Client: A histidine sits in a loop of my target, just after a cysteine and a tyrosine, and my antibody Fv is modelled against that patch. The target is the bacterial thiosulfate sulfurtransferase GlpE.

Target sequence: MSTFKHLSVDQAQQLLQDDNCQIVDIRDQQSYSLNHIEGATHLHNENVAGFVDAADKNAPLIVYCYHGNSSQGAAQYFANQGFAEVYSMDGGFEQWRQLYPSVSDN

Starting Fv: VH: QVQLLESGAVLARPGTSVKISCKASGFTFGEYGMHWVKQRPGQGLEWIGGNYNTIFPAMYDPKFQGRVTITADTSTSTVFMELSSLRSEDTAVYYCARDAHDSLDYWGQGTLVTVSS VL: DIQMTQSPSSLSASVGDRVTITCKASQDIYYDVSWYQQKPEKAPKSLIYYTDRLEDGVPSRFSGSGSGTDYTLTISSLQPEDFATYYCLQDYSSPLTFGGGTKVEIK

This is the structural model for those sequences.
Amino acid sequence: MSTFKHLSVDQAQQLLQDDNCQIVDIRDQQSYSLNHIEGATHLHNENVAGFVDAADKNAPLIVYCYHGNSSQGAAQYFANQGFAEVYSMDGGFEQWRQLYPSVSDN
Amino acid sequence: QVQLLESGAVLARPGTSVKISCKASGFTFGEYGMHWVKQRPGQGLEWIGGNYNTIFPAMYDPKFQGRVTITADTSTSTVFMELSSLRSEDTAVYYCARDAHDSLDYWGQGTLVTVSS
Amino acid sequence: DIQMTQSPSSLSASVGDRVTITCKASQDIYYDVSWYQQKPEKAPKSLIYYTDRLEDGVPSRFSGSGSGTDYTLTISSLQPEDFATYYCLQDYSSPLTFGGGTKVEIK
């Protein structure tokens, strides 16, 4: 039975040092545009199927939202789609931005 | 302004099904989670299930296993909850709520479902 | 499932009093608690999310605090409109679970 794992903000920062690690932001478009983790793909209705079809399902995938609860449902979804190593980041972007750099589309 | 408008009260017989709706306006429907919460008369709040948005499947409290289905229609910005095999303890108010900031920030007015013989 | 034990189940207080309501989780929930106010025959209203973040439009007399398993909602100076039942919600792990509620009666 595939399932996701929890990941702290510190563990996520460390895991993102690996060029293979994928990261997705499931917050709303305005929140993503305003500030997000560098390298994060914004997932929304129109691109999630394409992401699943194209992604390397053996590479680590980090899923984050605002505070780390909505990302658990999304992470379980990706585990069910065959992603072998899926994480939901505890604390979400709100905790990340207190500790680590972020980028803006503006 | 954010609004969640639920469908009208339902009187149902045991063993039947009910499907209630929650129409959203004032925000981009697919960017927020939508949840359903049950409250029996004079009792507290109980989470039934919800989804992050229209992309992801709903998650459910195991206590409702096999009896509840949550669906959405993005063209009408409407979330539905269908509850089958109705019992007297299903008599309750059912709220829809929007999930933002990992909290339920806006709530519908509630739909009373009464199950009686 | 994470159990949220909310206390007290009810209380009576005067206008101007400081009111404290607590929720204890059956395991660490890492600040993923929100608080709701419900008046009779009305839908719940969100007050606080992520332990201590006020929702827009919520008066500053409401505050939240806590860590680990122990979380608190405080009303610093109770007002007549604060008569209601209050609920906590943990959002760390599915299924989401509410506390049993605290009915605040104003004398």
């Amino acid at each position: 039975m595939s399932t996701f794992k929890h990941l702290s903000v510190d563990q996520a920062q460390q895991l993102l040092q690996d060029d293979n690690c994928q990261i997705v932001d499931i917050r709303d478009q305005q929140s993503y545009s305003l500030n997000h983790i560098e390298g994060a793909t914004h997932l929304h209705n129109e691109n999630v199927a394409g992401f699943v079809d194209a992604a390397d399902k053996n590479a680590p995938l980090i899923v984050y939202c605002y505070h780390g609860n909505s990302s658990q449902g999304a992470a379980q979804y990706f585990a069910n789609q065959g992603f072998a190593e899926v994480y939901s980041m505890d604390g979400g972007f709100e905790q990340w931005r207190q500790l680590y750099p972020s980028v803006s589309d503006n | 302004q954010v609004q969640l408008l639920e469908s009208g009260a339902v009187l149902a017989r045991p063993g039947t099904s009910v499907k209630i709706s929650c129409k959203a306006s004032g925000f981009t429907f697919g960017e927020y989670g939508m949840h359903w919460v049950k409250q029996r008369p004079g009792q507290g709040l109980e989470w039934i299930g919800g989804n992050y948005n229209t992309i992801f499947p709903a998650m459910y409290d195991p206590k409702f296993q096999g009896r509840v289905t949550i669906t959405a229609d993005t063209s009408t910005s409407t979330v539905f909850m269908e509850l089958s095999s109705l019992r007297s303890e299903d008599t309750a108010v059912y709220y829809c709520a929007r999930d933002a900031h990992d909290s339920l920030d806006y709530w519908g007015q509630g739909t009373l479902v009464t199950v009686s013989s | 499932d994470i159990q949220m034990t909310q206390s007290p189940s009810s209380l009576s207080a005067s206008v101007g009093d400081r009111v404290t309501i607590t929720c204890k989780a059956s395991q660490d929930i890492y600040y993923d608690v929100s608080w709701y106010q419900q008046k009779p025959e009305k839908a719940p209203k969100s007050l606080i999310y992520y332990t201590d973040r006020l929702e827009d439009g919520v008066p500053s007399r409401f505050s939240g605090s806590g860590s680990g398993t122990d979380y608190t909602l405080t009303i610093s100076s109770l007002q007549p409109e604060d008569f209601a039942t209050y609920y906590c919600l943990q959002d760390y792990s599915s299924p989401l679970t509410f506390g049993g509620g605290t009915k605040v009666e104003i004398k």

Consultant: Every structure and every shift in binding discussed here is computed, not measured. Numbering runs sequentially along each chain, without an antibody scheme. Each mutant is built on the current lead and compared with it, beginning with your starting Fv.

Client: What does heavy-chain I55G, in CDR-H2, do?

Consultant: Predicted affinity is lower. The isoleucine rests against the target's H44, N45 and V48, and with glycine the complex has no reliable pose. Removing the side chain probably leaves that patch uncovered.

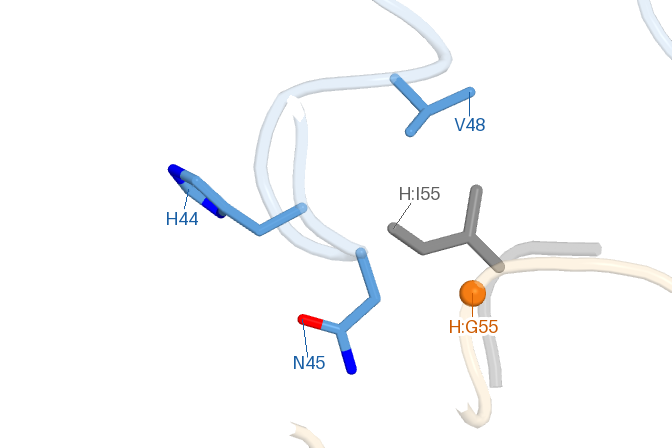
Heavy-chain I55G beside target H44, N45 and V48, with the old side chain gray, the new one orange and target residues blue. In every panel, a dashed line is a polar contact in that particular model; some don't hold up in repeat predictions, and the text doesn't count them.

Client: And next door, heavy-chain F56M?

Consultant: That gives lower predicted affinity. The phenylalanine nestles among the target's I26, A74, Y77 and F78, a largely hydrophobic cluster. The mutant cannot be placed with confidence. Methionine is hydrophobic too, so the cluster may prefer a flat, rigid ring to a flexible chain.

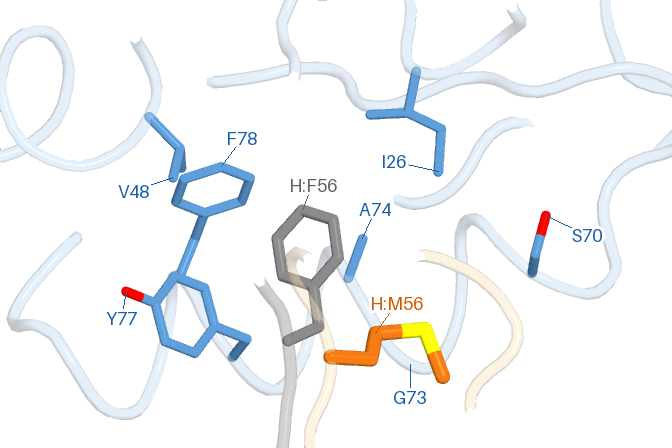
Heavy-chain F56M with target I26, A74, Y77 and F78.

Client: How about heavy-chain D102S in CDR-H3?

Consultant: Predicted affinity drops. The aspartate lies against the target's H67, your loop histidine, and hydrogen-bonds to it. Serine leaves the pose uncertain; being shorter and uncharged, it is plausibly a poorer partner for the histidine.

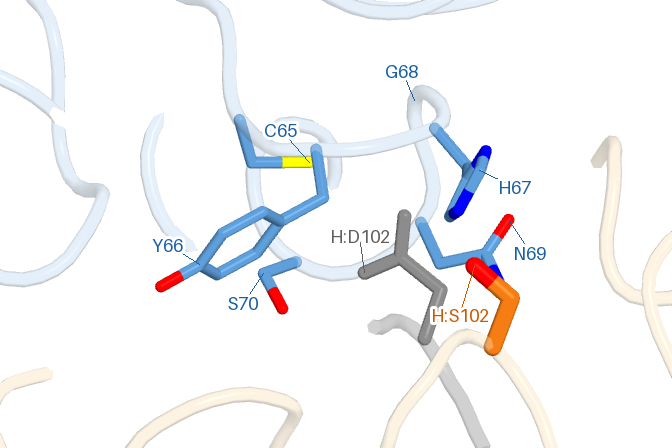
Heavy-chain D102S beside the target loop around H67.

Client: What happens with light-chain Y92E in CDR-L3?

Consultant: The mutant has lower predicted affinity. The tyrosine hydrogen-bonds to the target's H6, leans on H6 and D90, and makes a backbone hydrogen bond with Q72. No dependable pose emerges for glutamate, which gives up the ring and may bring negative charge too near that D90.

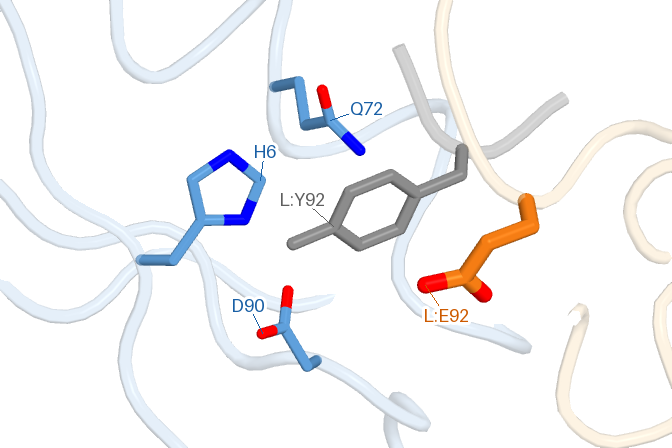
Light-chain Y92E with target H6, Q72 and D90.

Client: And light-chain S93E?

Consultant: Predicted affinity is about the same, so the change is not kept. Serine only grazes the target's Q72. Glutamate brushes H6 and N69 as well, but makes no firm contact with any of them.

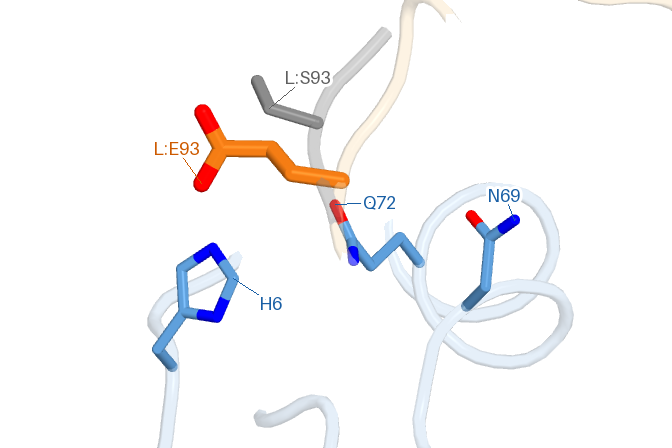
Light-chain S93E near target H6, N69 and Q72.

Client: What about heavy-chain H101V in CDR-H3?

Consultant: Here predicted affinity is lower. The histidine sits against the target's Y66, with a backbone hydrogen bond to H67. The valine mutant has no trustworthy pose. A short, branched side chain probably cannot meet the tyrosine as a ring does.

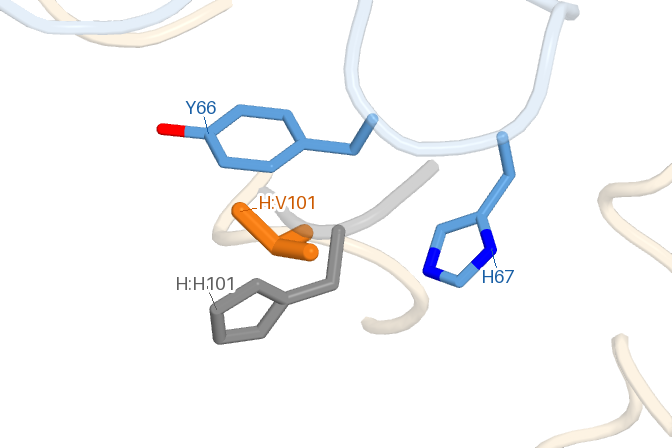
Heavy-chain H101V beside target Y66 and H67.

Client: How does heavy-chain E31H, in CDR-H1, fare?

Consultant: It lowers predicted affinity. The glutamate touches the target's D28, despite their like charges, and hydrogen-bonds to the backbone of Q29. Removing the repulsion might seem helpful, yet the pose becomes uncertain. Losing the hydrogen bond could matter more, though the contacts do not settle it.

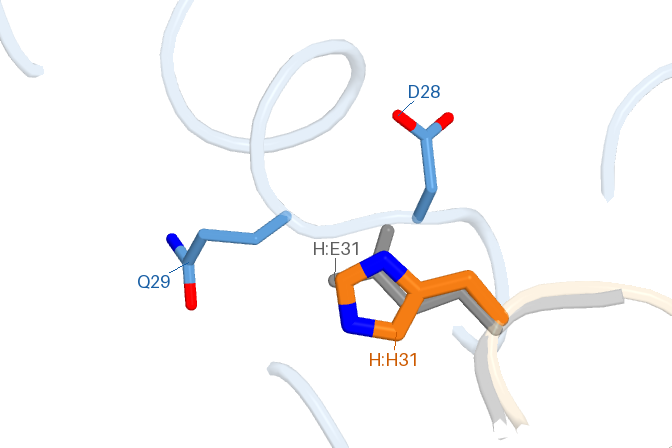
Heavy-chain E31H, laid onto the earlier design's pose, with target D28 and Q29.

Client: And light-chain Y50E in CDR-L2?

Consultant: Predicted affinity falls. The tyrosine lies against the target's H67, and the glutamate version finds no convincing pose. Likely causes are the lost ring contact and an added acid near the target's E94.

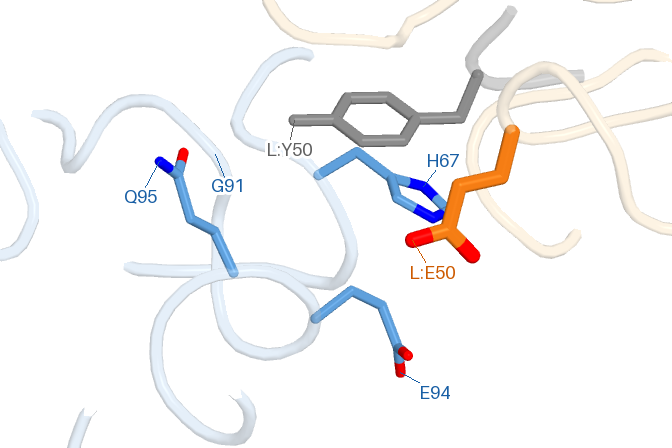
Light-chain Y50E with target H67, G91, E94 and Q95.

Client: What if heavy-chain N53F, P57I and D102H go in together?

Consultant: The combination has lower predicted affinity. In the current lead, heavy-chain N53 skims the target's N45, P57 rests on its Y77, and D102 hydrogen-bonds to its H67. The mutant's pose is unreliable, and no single change can be blamed, although losing the aspartate fits the D102S result.

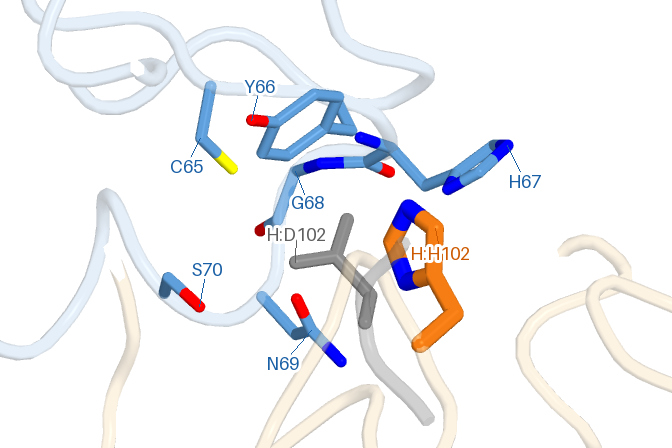
Heavy-chain D102H, laid onto the earlier design's pose, beside the target loop around H67.

Client: What does heavy-chain H101G give?

Consultant: Lower predicted affinity, with no well-defined pose. Glycine has no side chain to set against the target's Y66, and may loosen the loop. Both it and valine retain a backbone able to hydrogen-bond, which suggests the histidine ring itself matters.

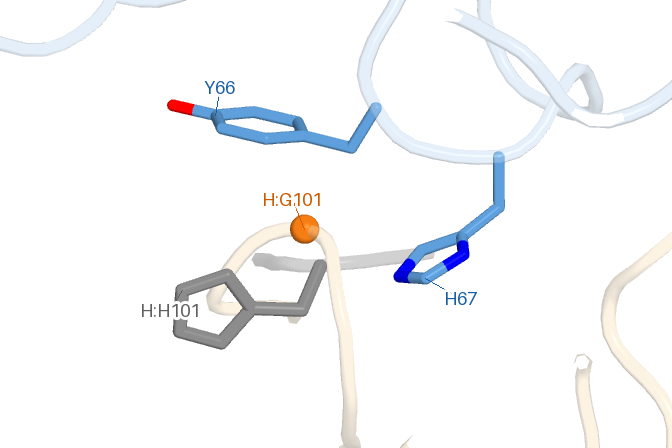
Heavy-chain H101G with target Y66 and H67.

Client: And heavy-chain I55L, H101L and D102S as a set?

Consultant: Predicted affinity is lower, and the placement is in doubt. The set alters the side chains meeting the target's V48, Y66 and H67 all at once. D102S is unfavorable by itself, so this says little about either leucine.

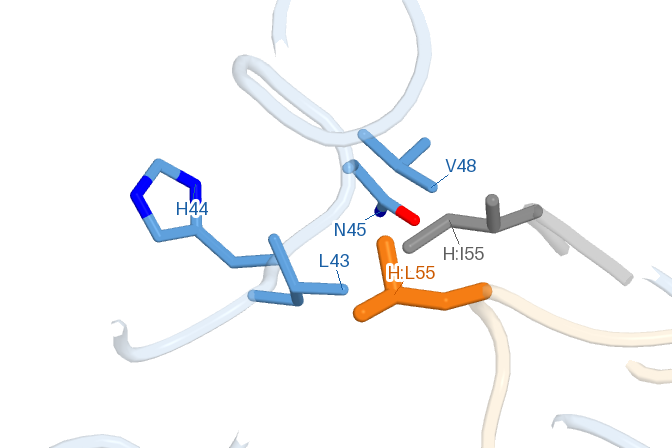
Heavy-chain I55L near target L43, H44, N45 and V48.

Client: What about light-chain Y30L in CDR-L1?

Consultant: Predicted affinity is higher, and this mutant becomes the current lead. The tyrosine has no steady contact with the target, whereas leucine settles against its D90. Leucine cannot pair with that charge, so the benefit presumably comes from a better fit of shapes.

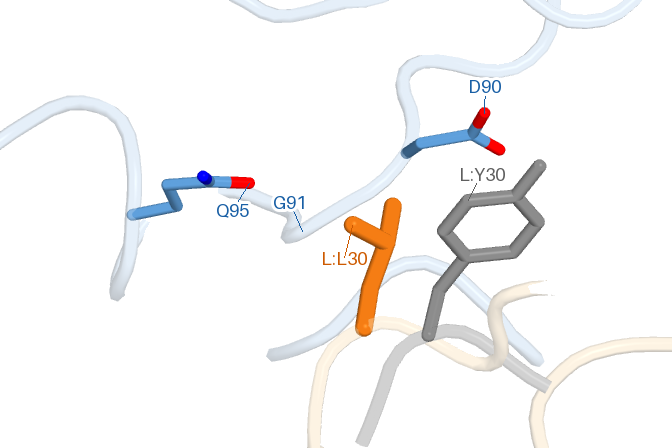
Light-chain Y30L with target D90, G91 and Q95.

Client: And light-chain S93H on top of that?

Consultant: It raises predicted affinity and is carried forward. Serine merely brushes the target's H6 and Q72, while histidine lies against H6 and D90 and hydrogen-bonds to both. Its ring can donate as well as accept a hydrogen bond, which may explain why it helps beside an aspartate where glutamate does not. Meanwhile light-chain Y92 stops leaning on the target's H6, and heavy-chain M59 meets its Q72.

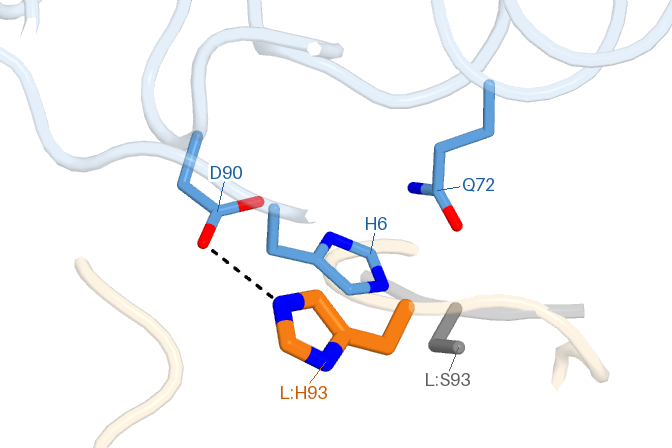
Light-chain S93H with target H6, Q72 and D90.

Client: How does heavy-chain F56Y compare?

Consultant: Predicted affinity is essentially unchanged, and the current lead keeps phenylalanine. Tyrosine touches the same target residues, I26, A74, Y77 and F78, and its hydroxyl adds no hydrogen bond. Taken with the methionine result, this points to the aromatic ring as the useful part.

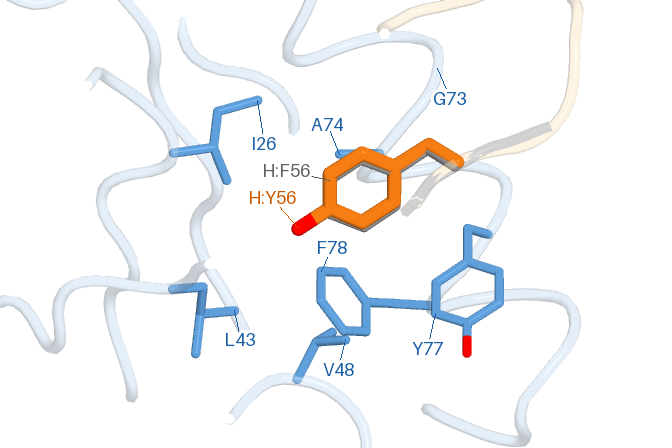
Heavy-chain F56Y among target I26, A74, Y77 and F78.

Client: What does light-chain S94I, in CDR-L3, do?

Consultant: Predicted affinity goes up, so it joins the current lead. Serine offers only a backbone hydrogen bond with the target's Q72. Isoleucine keeps that and adds side-chain contact, plausibly covering the glutamine's nonpolar stem. Heavy-chain M59 also shifts from the target's Q72 to Q76, and light-chain L30 reaches its Q95.

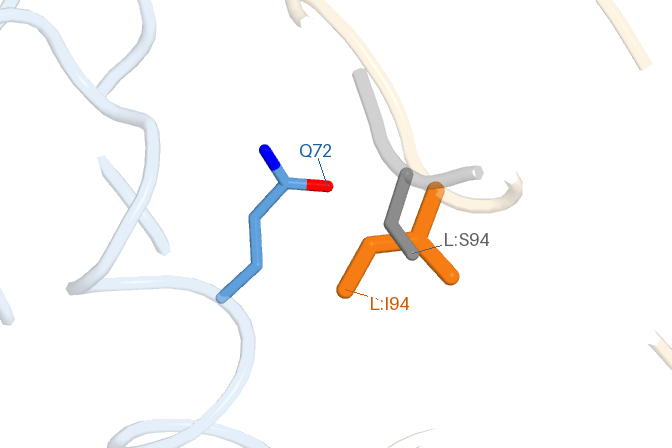
Light-chain S94I beside target Q72.

Client: And heavy-chain D102G?

Consultant: Predicted affinity is far lower, so the aspartate stays. Glycine loses the hydrogen bond to the target's H67 and hardly reaches it. Distant contacts go too: light-chain L30 leaves the target's Q95, H93 loses its hydrogen bond to D90, and I94 loses its backbone bond with Q72. Heavy-chain N53 gains a hydrogen bond to the target's I26 backbone, while heavy-chain E31 presses near the like-charged D28. The aspartate seems to hold the whole Fv in position.

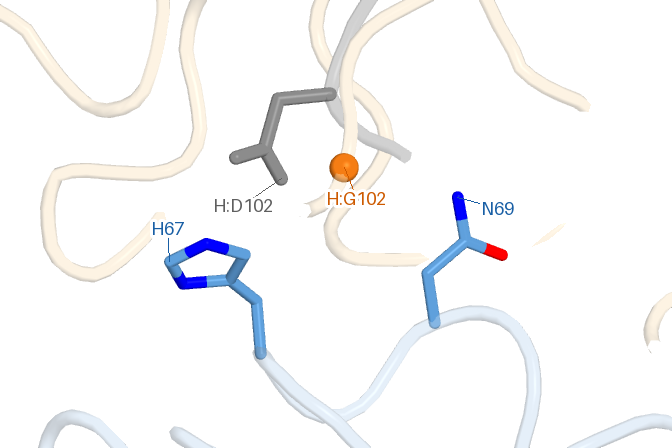
Heavy-chain D102G with target H67 and N69.

Client: What about heavy-chain Y52W, I55Y and F56Y together in CDR-H2?

Consultant: Together they give higher predicted affinity, and all are kept. Heavy-chain W52 retains the tyrosine's contacts with the target's N69 and S70 and extends to G73. Heavy-chain Y55 gives up the target's H44, keeps N45 and V48, and now both touches and hydrogen-bonds to Y77. Heavy-chain Y56 meets the target's A74 and Y77, as phenylalanine does by this stage, while light-chain L30 loses its contact with Q95. Larger rings probably cover this helical surface more fully. F56Y alone is neutral on an earlier lead, hinting that the other changes matter more, but neither is isolated.

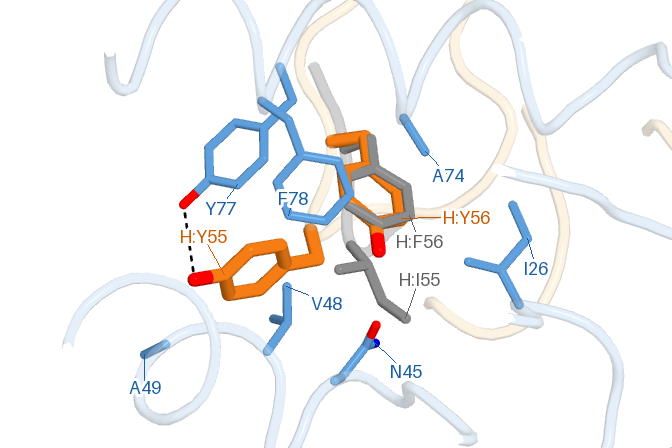
Heavy-chain F56Y and I55Y with target N45, V48, A74 and Y77.

Client: Which design comes out best overall?

Consultant: That last mutant, with heavy-chain Y52W, I55Y and F56Y and light-chain Y30L, S93H and S94I. Its predicted affinity is far higher than the starting Fv's, and its interface is modelled with confidence.

Final Fv: VH: QVQLLESGAVLARPGTSVKISCKASGFTFGEYGMHWVKQRPGQGLEWIGGNWNTYYPAMYDPKFQGRVTITADTSTSTVFMELSSLRSEDTAVYYCARDAHDSLDYWGQGTLVTVSS VL: DIQMTQSPSSLSASVGDRVTITCKASQDILYDVSWYQQKPEKAPKSLIYYTDRLEDGVPSRFSGSGSGTDYTLTISSLQPEDFATYYCLQDYHIPLTFGGGTKVEIK

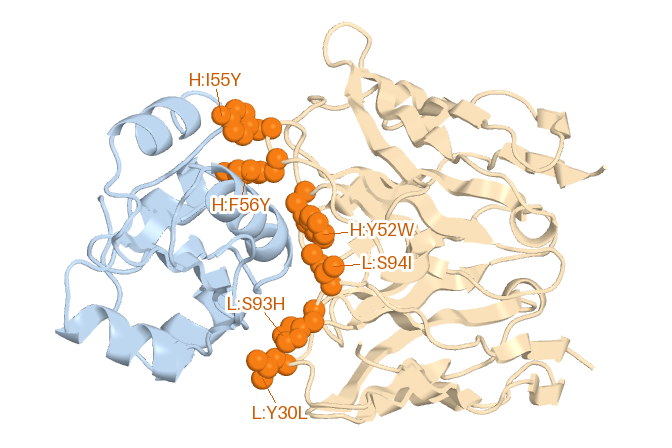
The whole final complex, with the target pale blue, the binder pale orange and side chains that differ from the start as orange spheres.

Client: So what does this target want from a binder?

Consultant: At the target's Y66 and H67, the predictions favor heavy-chain D102 as a hydrogen-bond partner, with rings at heavy-chain H101 and light-chain Y50. Along the target's helices, they favor an aromatic at heavy-chain 56 against A74 and Y77, and bulk at 55 over V48, with W52 and Y55 supported only as part of a set.

Around the target's H6, Q72 and D90, they favor light-chain Y92, a hydrogen-bonding histidine at 93, a branched hydrophobe at 94 and leucine over tyrosine at 30. Light-chain D91 also hydrogen-bonds to the target's N69, and heavy-chain N53 to its N45, though neither is changed alone.

The predictions argue against glycine at heavy-chain 55, 101 or 102, against trading the contacting rings for non-aromatic side chains, and against glutamate at light-chain 50 or 92, near the target's acids. They also caution against replacing heavy-chain E31 merely because its charge looks mismatched. Above all, they favor keeping the aspartate that meets the target's H67.